The target is an HU family DNA-binding protein from Bacteroides.

Target sequence: MNKYELISGIAKHSGLTHNQVRKCLTGLLKVIKETLINEEKISIRGLGTFRLEETKVRKGYNIQTGQTVDISSRKIVRFRMSSWLLDLKRLF

Starting minibinder sequence: MSEEEKLEEEFDEMIEAANKRLDEILDAMKEAESKEEFKKLQEELIKFKRELNDKGEKMLKKMPKEKAEEKKDKLGVFMFGIIIHIELIKELN

Predicted structure:
Amino acid sequence: MNKYELISGIAKHSGLTHNQVRKCLTGLLKVIKETLINEEKISIRGLGTFRLEETKVRKGYNIQTGQTVDISSRKIVRFRMSSWLLDLKRLF
Amino acid sequence: MSEEEKLEEEFDEMIEAANKRLDEILDAMKEAESKEEFKKLQEELIKFKRELNDKGEKMLKKMPKEKAEEKKDKLGVFMFGIIIHIELIKELN
């Protein structure tokens, strides 16, 4: 299942158009992003937990200035599927 | 153990292994030493998503319809999480 197949599946089950679902998905991503920046974690029952993690700040060397500089960290998002969802027998 | 129960167990084990594999890729991204290495790991994450989906779809075709629908929901939720994950990493970097 890719992004387009996901949009199609949601549209089918919700009765929304593909465009409406795409807009909802965009809004969802924005809300999750803003929540992670402020709280570093969001948990959604039935789906799982998203957690913001960063790489460590690395030192770089600027040949032109001869100084070390901080190289900007990269962000990752860790998604952990709910153990509750992994055991469907208990919940569904 | 019946053949049907064995296939269901293999599917669930695939999902658990996929969860572990996802963690391994993310750990590698966290420890990446260059932008090039980080980008290669993002591409690996996309490839992992595709391969998991293809494997899952093949296994679902072998199951009775009612059971396949149940396992399809589980796969769908996991795939949703991975898709959101890939998009979030891209937007944050």
């Amino acid at each position: 299942m890719n992004k387009y197949e996901l949009i199609s599946g949601i549209a089918k089950h919700s009765g929304l158009t593909h465009n409406q679902v795409r807009k909802c998905l965009t809004g969802l991503l924005k809300v999750i992003k803003e929540t992670l920046i402020n709280e570093e974690k969001i948990s959604i029952r039935g789906l799982g937990t998203f957690r913001l993690e960063e790489t460590k700040v690395r030192k770089g060397y600027n040949i032109q200035t001869g100084q070390t500089v901080d190289i900007s960290s990269r962000k990752i998002v860790r998604f952990r599927m709910s153990s509750w969802l992994l055991d469907l027998k208990r919940l569904f | 153990m019946s053949e049907e129960e064995k296939l269901e167990e293999e599917f669930d084990e695939m999902i658990e292994a996929a969860n572990k594999r996802l963690d391994e890729i993310l750990d590698a991204m966290k420890e990446a030493e260059s932008k090039e290495e980080f980008k290669k790991l993002q591409e690996e994450l996309i490839k992992f998503k595709r391969e998991l989906n293809d494997k899952g779809e093949k296994m679902l075709k072998k199951m009775p319809k009612e059971k396949a629908e149940e396992k399809k929901d589980k796969l769908g939720v996991f795939m949703f999480g991975i898709i959101i994950h890939i998009e979030l990493i891209k937007e944050l970097n």

All structures and effects on binding described here are computed predictions, not measurements.

Trial 1 makes Met29→Ile in the binder's first helix. The starting design has no reliable placement on the target, so Met29 has no assignable partners. The predicted effect on binding is unfavorable. The variant cannot be placed either, leaving no contacts to explain the result, and the starting design remains the running best.

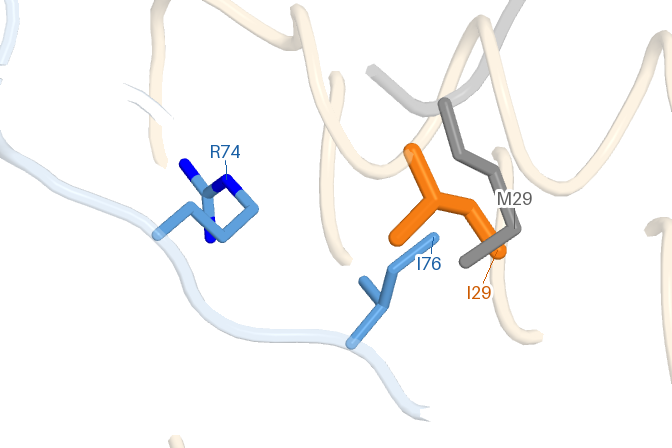
Met29→Ile near target Arg74 and Ile76, with the old side chain in gray, the new one in orange and target residues in blue. Each close-up shows one of several predicted models, with close polar atoms joined by dashes; a bond that most other predictions lack is treated as absent in the text.

Trial 2 makes Glu91→Ser near the end of the third helix, again with no known contacts for the old residue. This is a probable improvement in modelled binding and becomes the running best. The binder now settles into a defined position, with Ser91 hydrogen-bonding to target Lys33 through both backbone and side chain. The contacts do not show why glutamate, normally a good partner for lysine, suits this site less well.

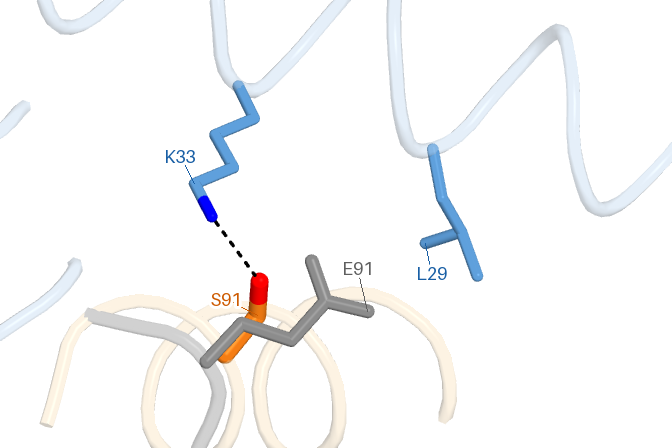
Glu91→Ser with target Leu29 and Lys33.

Trial 3 pairs Glu16→Arg with Leu92→Lys. Glu16 grazes target Leu86, while Leu92 rests against target Lys33, Ile37 and Lys75. Predicted affinity holds, and the running best stays. Arg16 lies against target Leu86 and the first helix gains other contacts, but Lys92 hardly reaches target Lys75 and binder Ser91 loses its hydrogen bonds. Gains on one helix may offset losses on the other.

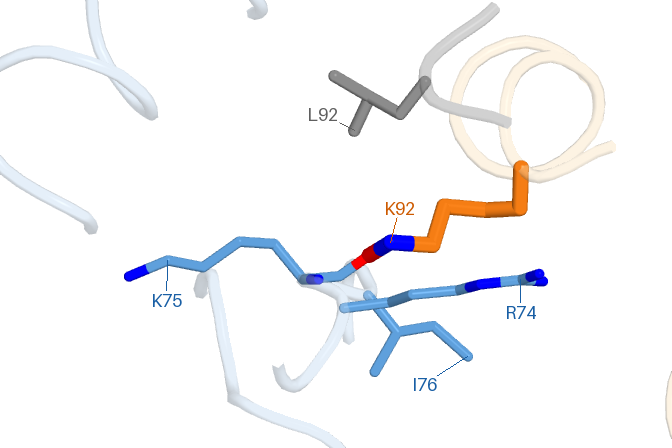
Leu92→Lys near target Arg74, Lys75 and Ile76, with the old binder laid onto the new pose.

Trial 4 combines Asp23→Tyr and Ile84→Met. Asp23 forms salt bridges with target Arg78 and Arg80, and Ile84 sits against target Leu29 and Phe50. This binder is predicted to bind more weakly than the running best. It has no dependable docking position, which could reflect the lost charge pairing, a poorer fit of flexible methionine, or both.

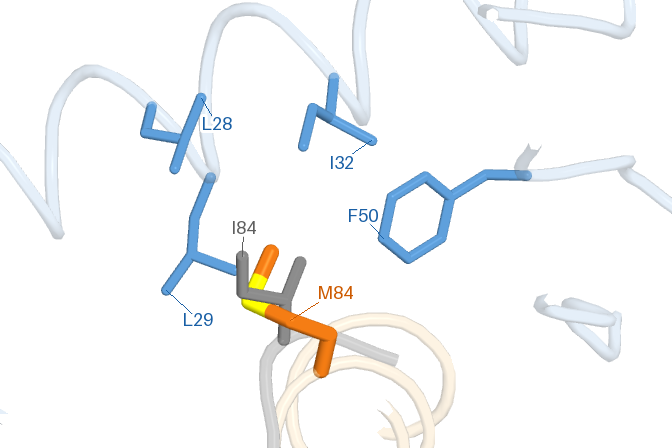
Ile84→Met with target Leu28, Leu29, Ile32 and Phe50.

Trial 5 makes Asp23→Asn, Met29→Lys, Lys49→Ile and Asn93→Lys. Asp23 pairs with the two target arginines, Met29 brushes target Thr55 and Ile76, and Lys49 and Asn93 hydrogen-bond to the backbone of target Met1 and Lys75, respectively. The expectation is that the set greatly weakens binding. The binder's placement becomes uncertain. Removing an acid and adding lysines beside the target's basic strands is a plausible cause, though no mutation is tested alone.

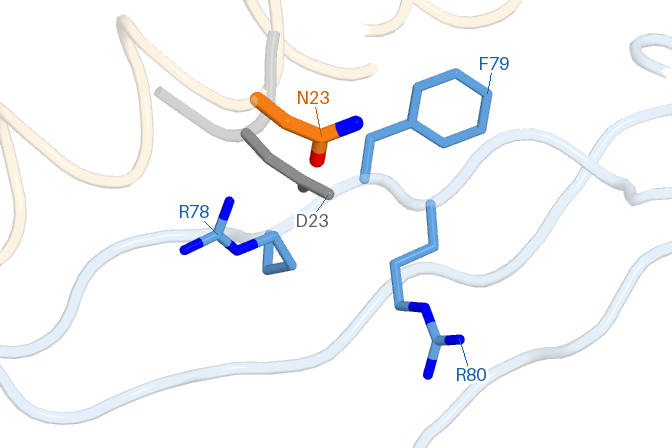
Asp23→Asn with target Arg78, Phe79 and Arg80.

Trial 6 joins Asp23→Trp with Lys30→His. Alongside the salt bridges of Asp23, Lys30 pairs with target Glu53 and leans on target Ile76. The computed effect on binding is unfavorable, and no clear binding mode emerges. Every variant lacking Asp23 has fared worse, suggesting that its charge matters, although each carries other mutations too.

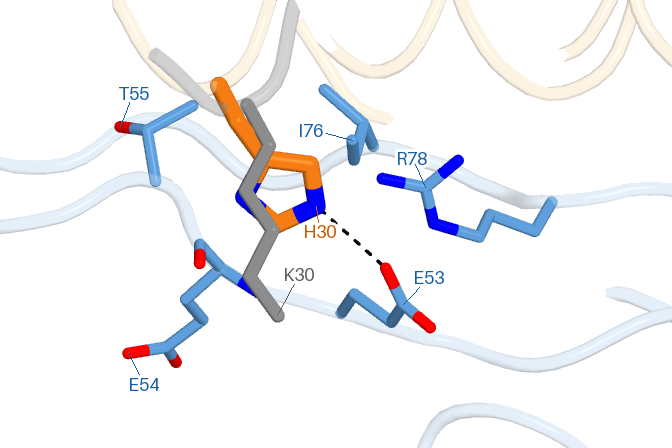
Lys30→His with target Glu53, Glu54, Thr55, Ile76 and Arg78.

Trial 7 makes Phe80→Asp and Leu88→Met in the third helix. Phe80 contacts target Leu6 and Leu47, and Leu88 nestles among target Leu29, Ile32, Lys33, Phe50 and Val77. The prediction is a probable impairment of binding. The complex is no longer well defined, perhaps because a charged aspartate is costly to bury against leucines, though the methionine may contribute.

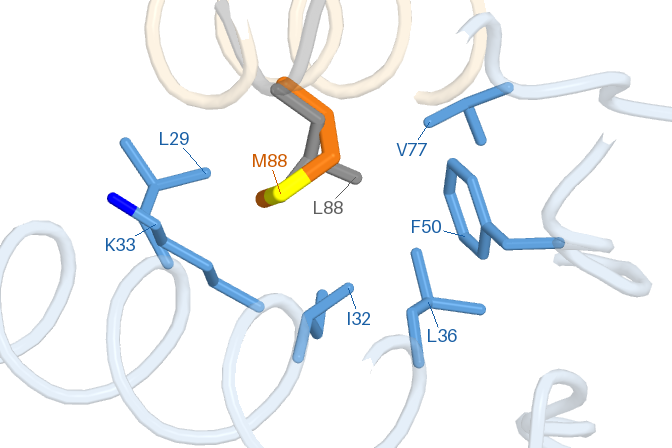
Leu88→Met among target Leu29, Ile32, Lys33, Leu36, Phe50 and Val77.

Trial 8 combines Leu22→Ala and Met79→Gln. Leu22 lies against target Phe79, while binder Met79 only skims target Met1. As a result of the pair, predicted affinity falls sharply. The binder finds no reliable position. Alanine may leave a gap beside the target's aromatic ring or loosen the binder's own helical bundle.

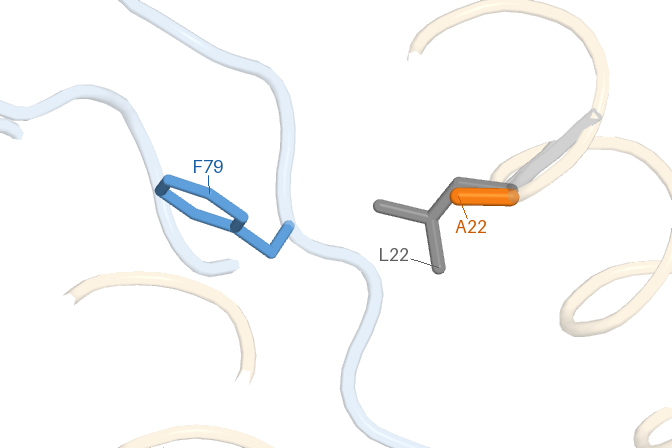
Leu22→Ala beside target Phe79, with the variant laid onto the earlier design's pose.

Trial 9 makes Ser91→Phe, replacing the serine that hydrogen-bonds to target Lys33. This binder is modelled to bind about as strongly as the running best, and serine stays. The ring lies against that lysine without the hydrogen bonds, so those bonds seem replaceable. The gain in trial 2 may owe more to removing glutamate than to adding serine.

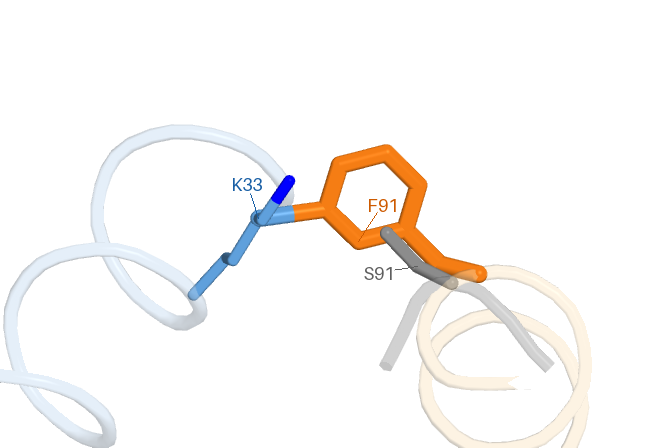
Ser91→Phe beside target Lys33.

Trial 10 pairs Ile83→Phe with Ile89→Thr. Ile83 touches target Met1, Asn2, Lys3 and Leu6, and Ile89 just reaches target Val77. The pair is expected to strengthen binding, and both mutations are carried forward. Phe83 contacts target Lys3, Leu6 and now Leu25, while Thr89 hydrogen-bonds to the backbone of target Val77. The ring probably fills more space between the target's helices, and the hydroxyl offers the strand a polar partner that isoleucine cannot.

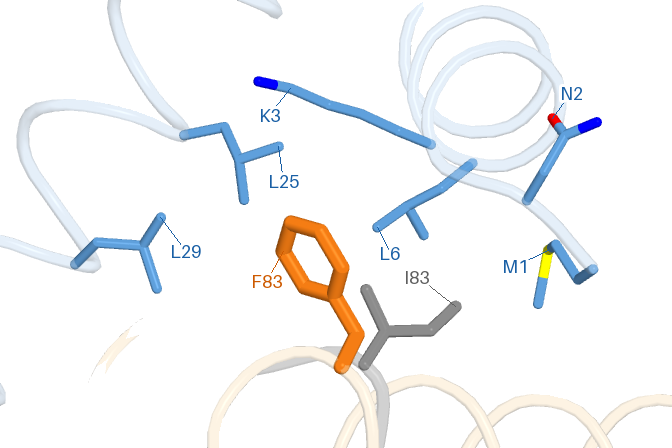
Ile83→Phe with target Met1, Asn2, Lys3, Leu6, Leu25 and Leu29.

Trial 11 makes Glu16→Lys, Glu33→Ala, Ile84→Leu and Glu87→Leu. Glu16 has no steady partner, and the backbone of Glu33 hydrogen-bonds to target Arg58. Ile84 touches target Leu29, Ile32 and Phe50, and Glu87 also meets Leu29. The predicted effect on binding is unfavorable. Lys16 reaches target Leu86 and Leu87 keeps target Leu29, but Ala33 lacks the hydrogen bond and Leu84 retains only target Phe50. Together with trial 4, this hints that isoleucine's shape suits position 84.

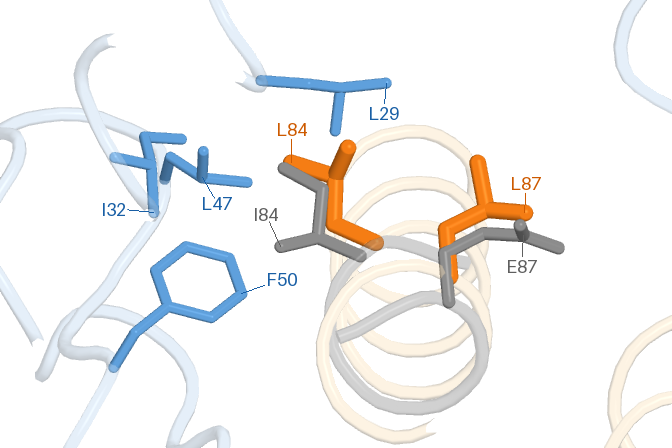
Ile84→Leu and Glu87→Leu with target Leu29, Ile32, Leu47 and Phe50.

Trial 12 combines Met29→Phe and Ala32→Ile, where the first helix runs into a loop. Met29 lightly touches target Thr55 and Ile76, and Ala32 grazes target Arg58. The modelled result is a probable large impairment of binding. Phe29 rests on target Ile76, which binder Phe38 no longer contacts, and Ile32 skims target Arg74. Binder Lys30 comes close to the like-charged target Arg78. The added bulk may shift this region unfavorably, despite a new salt bridge from binder Glu33 to target Arg58.

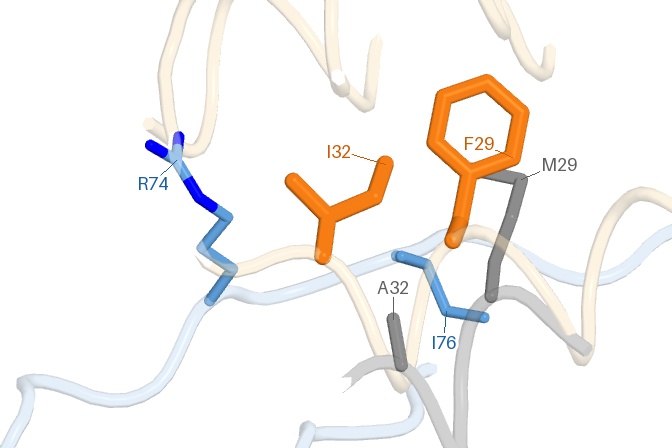
Met29→Phe and Ala32→Ile with target Arg74 and Ile76.

Trial 13 makes Thr89→Ile, removing the hydroxyl that bonds to the backbone of target Val77. Predicted affinity decreases. Ile89 makes only glancing contact with that valine. Since binder Phe83 is still present, this reversal isolates a contribution from threonine, most likely through its hydrogen bond.

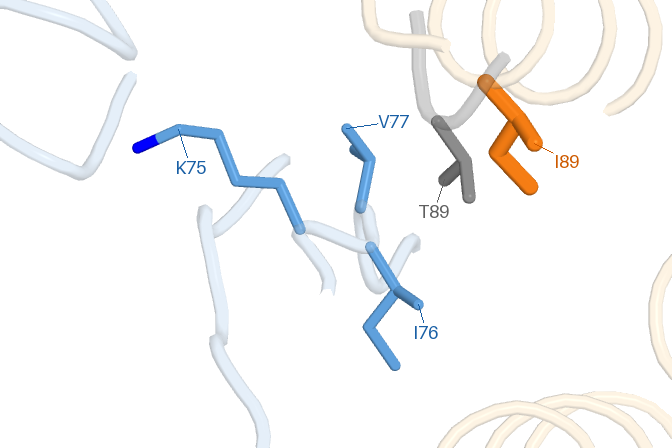
Thr89→Ile with target Lys75, Ile76 and Val77.

Trial 14 makes Met79→Phe at a binder position that only brushes target Met1. This binder is predicted to bind about as strongly as the running best, and methionine stays. The ring touches target Met1 just as lightly, so the position seems too peripheral for extra bulk to help.

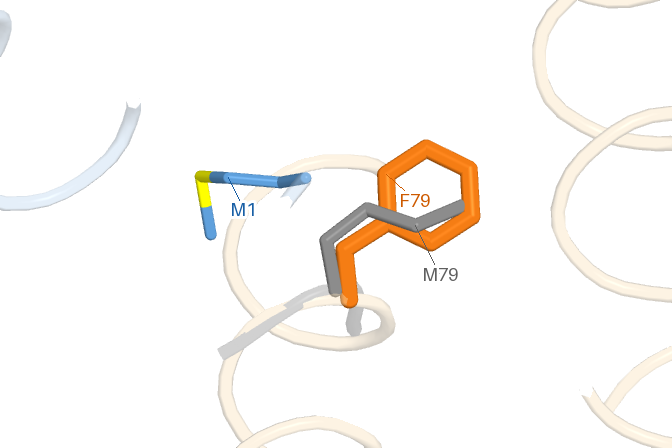
Met79→Phe near target Met1.

Trial 15 joins Asp27→Pro with Leu88→His. Asp27 forms a salt bridge with target Arg78, and Leu88 sits among target Leu29, Ile32, Lys33 and Val77. The expectation is that binding weakens greatly. No trustworthy placement remains, and either mutation could be responsible: proline removes a charge and tends to break helices, while histidine brings a polar ring into a largely hydrophobic pocket.

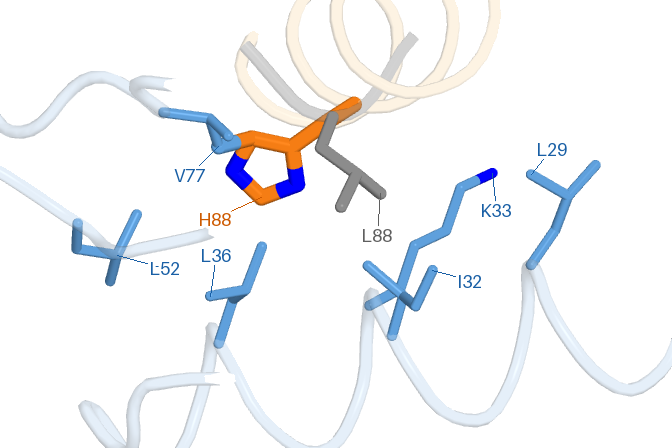
Leu88→His among target Leu29, Ile32, Lys33, Leu36, Leu52 and Val77.

Trial 16 makes Lys49→Asp and His85→Gln. Lys49, in the second helix, now only grazes target Met1, and His85 hydrogen-bonds to the backbone of target Val77. The computed effect on binding is favorable, and both mutations enter the running best. Asp49 hydrogen-bonds to the backbone of target Met1. Gln85 lies along target Val77, Arg78 and Phe79 and bonds to the backbone of the last. An acid may suit the target's amino terminus, and flexible glutamine may follow the strand better than a ring, but their shares cannot be separated.

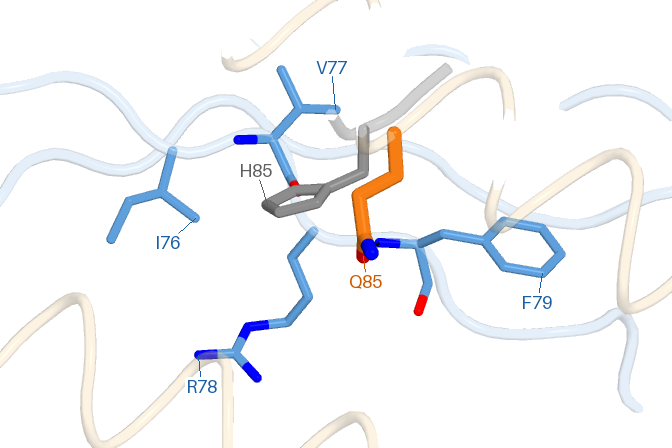
His85→Gln with target Ile76, Val77, Arg78 and Phe79.

Trial 17 makes Glu33→Lys at the binder loop residue whose backbone bonds to target Arg58. For predicted binding it is a probable wash, and the running best is unchanged. The lysine only skims that arginine, suggesting that neither the bond nor the negative charge contributes much.

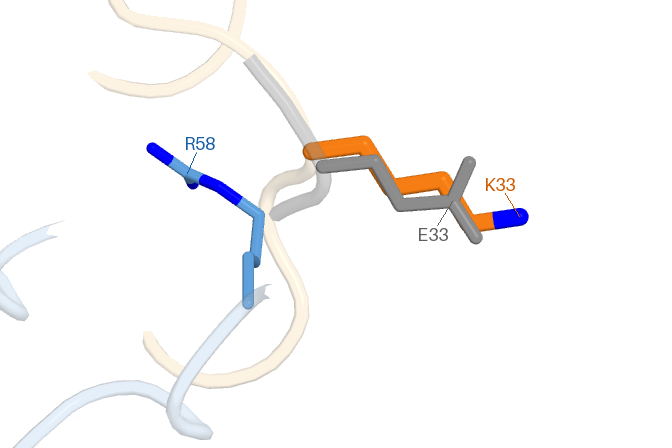
Glu33→Lys beside target Arg58.

Trial 18 combines Lys30→Leu, Glu33→Lys, Asp73→Glu and Phe78→Tyr. Lys30 pairs with target Glu53 and touches target Ile76, Glu33 bonds to target Arg58, Asp73 has no steady partner, and Phe78 rests on target Phe79 and Met81. Predicted affinity increases, and the whole set is kept. Leu30 fits against target Glu53, Glu54 and Ile76, and its backbone hydrogen-bonds to target Thr55. Binder Lys33 makes only light contact, Glu73 has no steady partner, and Tyr78 keeps the old ring's neighbors. Closer packing by Leu30 is therefore the likeliest cause, though it is not tested alone.

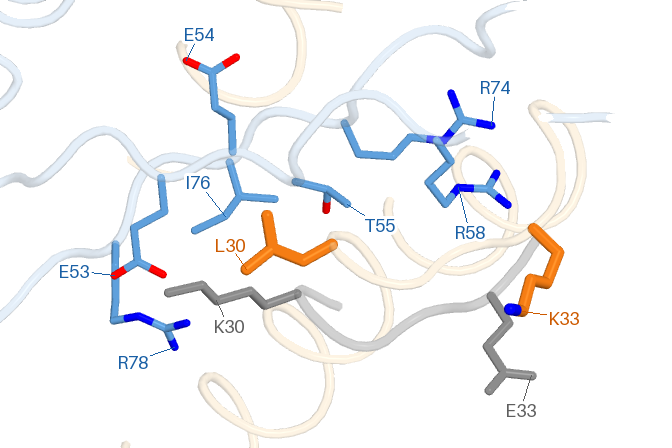
Lys30→Leu and Glu33→Lys with target Glu53, Glu54, Thr55, Arg58, Arg74 and Ile76.

The design from trial 18 is the best overall, carrying the mutations of trials 2, 10, 16 and 18. It has a confidently modelled interface and is predicted to bind far better than the starting design.

Final sequence: MSEEEKLEEEFDEMIEAANKRLDEILDAMLEAKSKEEFKKLQEELIKFDRELNDKGEKMLKKMPKEKAEEKKEKLGVYMFGIFIQIELTKSLN

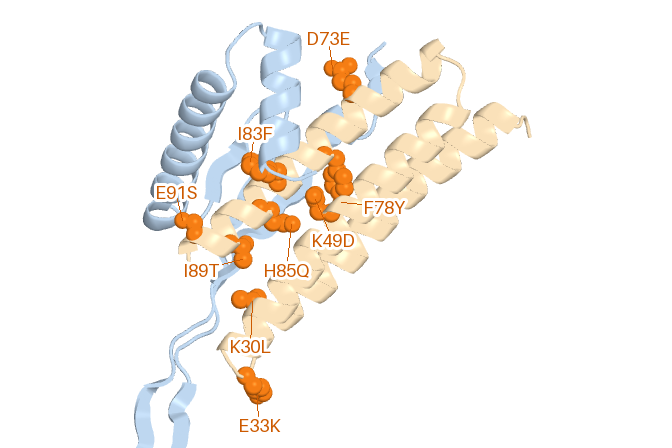
The whole final complex, with the target in pale blue, the binder in pale orange and side chains that differ from the start as orange spheres.

Against this target, the predictions favor a hydrophobic face on the binder's third helix. Binder Phe80 and Phe83 cover the area around target Leu6, while aliphatic Ile84 and Leu88 meet target Leu29 and Ile32. Binder Val77 and Tyr78 extend this face to target Met81, and Leu92 extends it to target Ile37.

Around that core, they favor polar side chains that reach the target's backbone: most clearly binder Thr89, and probably Gln85 and Asp49. On the first helix they favor acids at 23 and 27 facing the target's arginines, and probably leucine at 22 and 30. Position 91 does better with serine than glutamate and also tolerates phenylalanine.

The changes to avoid, mostly inferred from combined mutations, are removing those acids, placing charged or polar groups at 80 or 88, reshaping Ile84, adding bulk at 29 and 32, and putting proline in the first helix.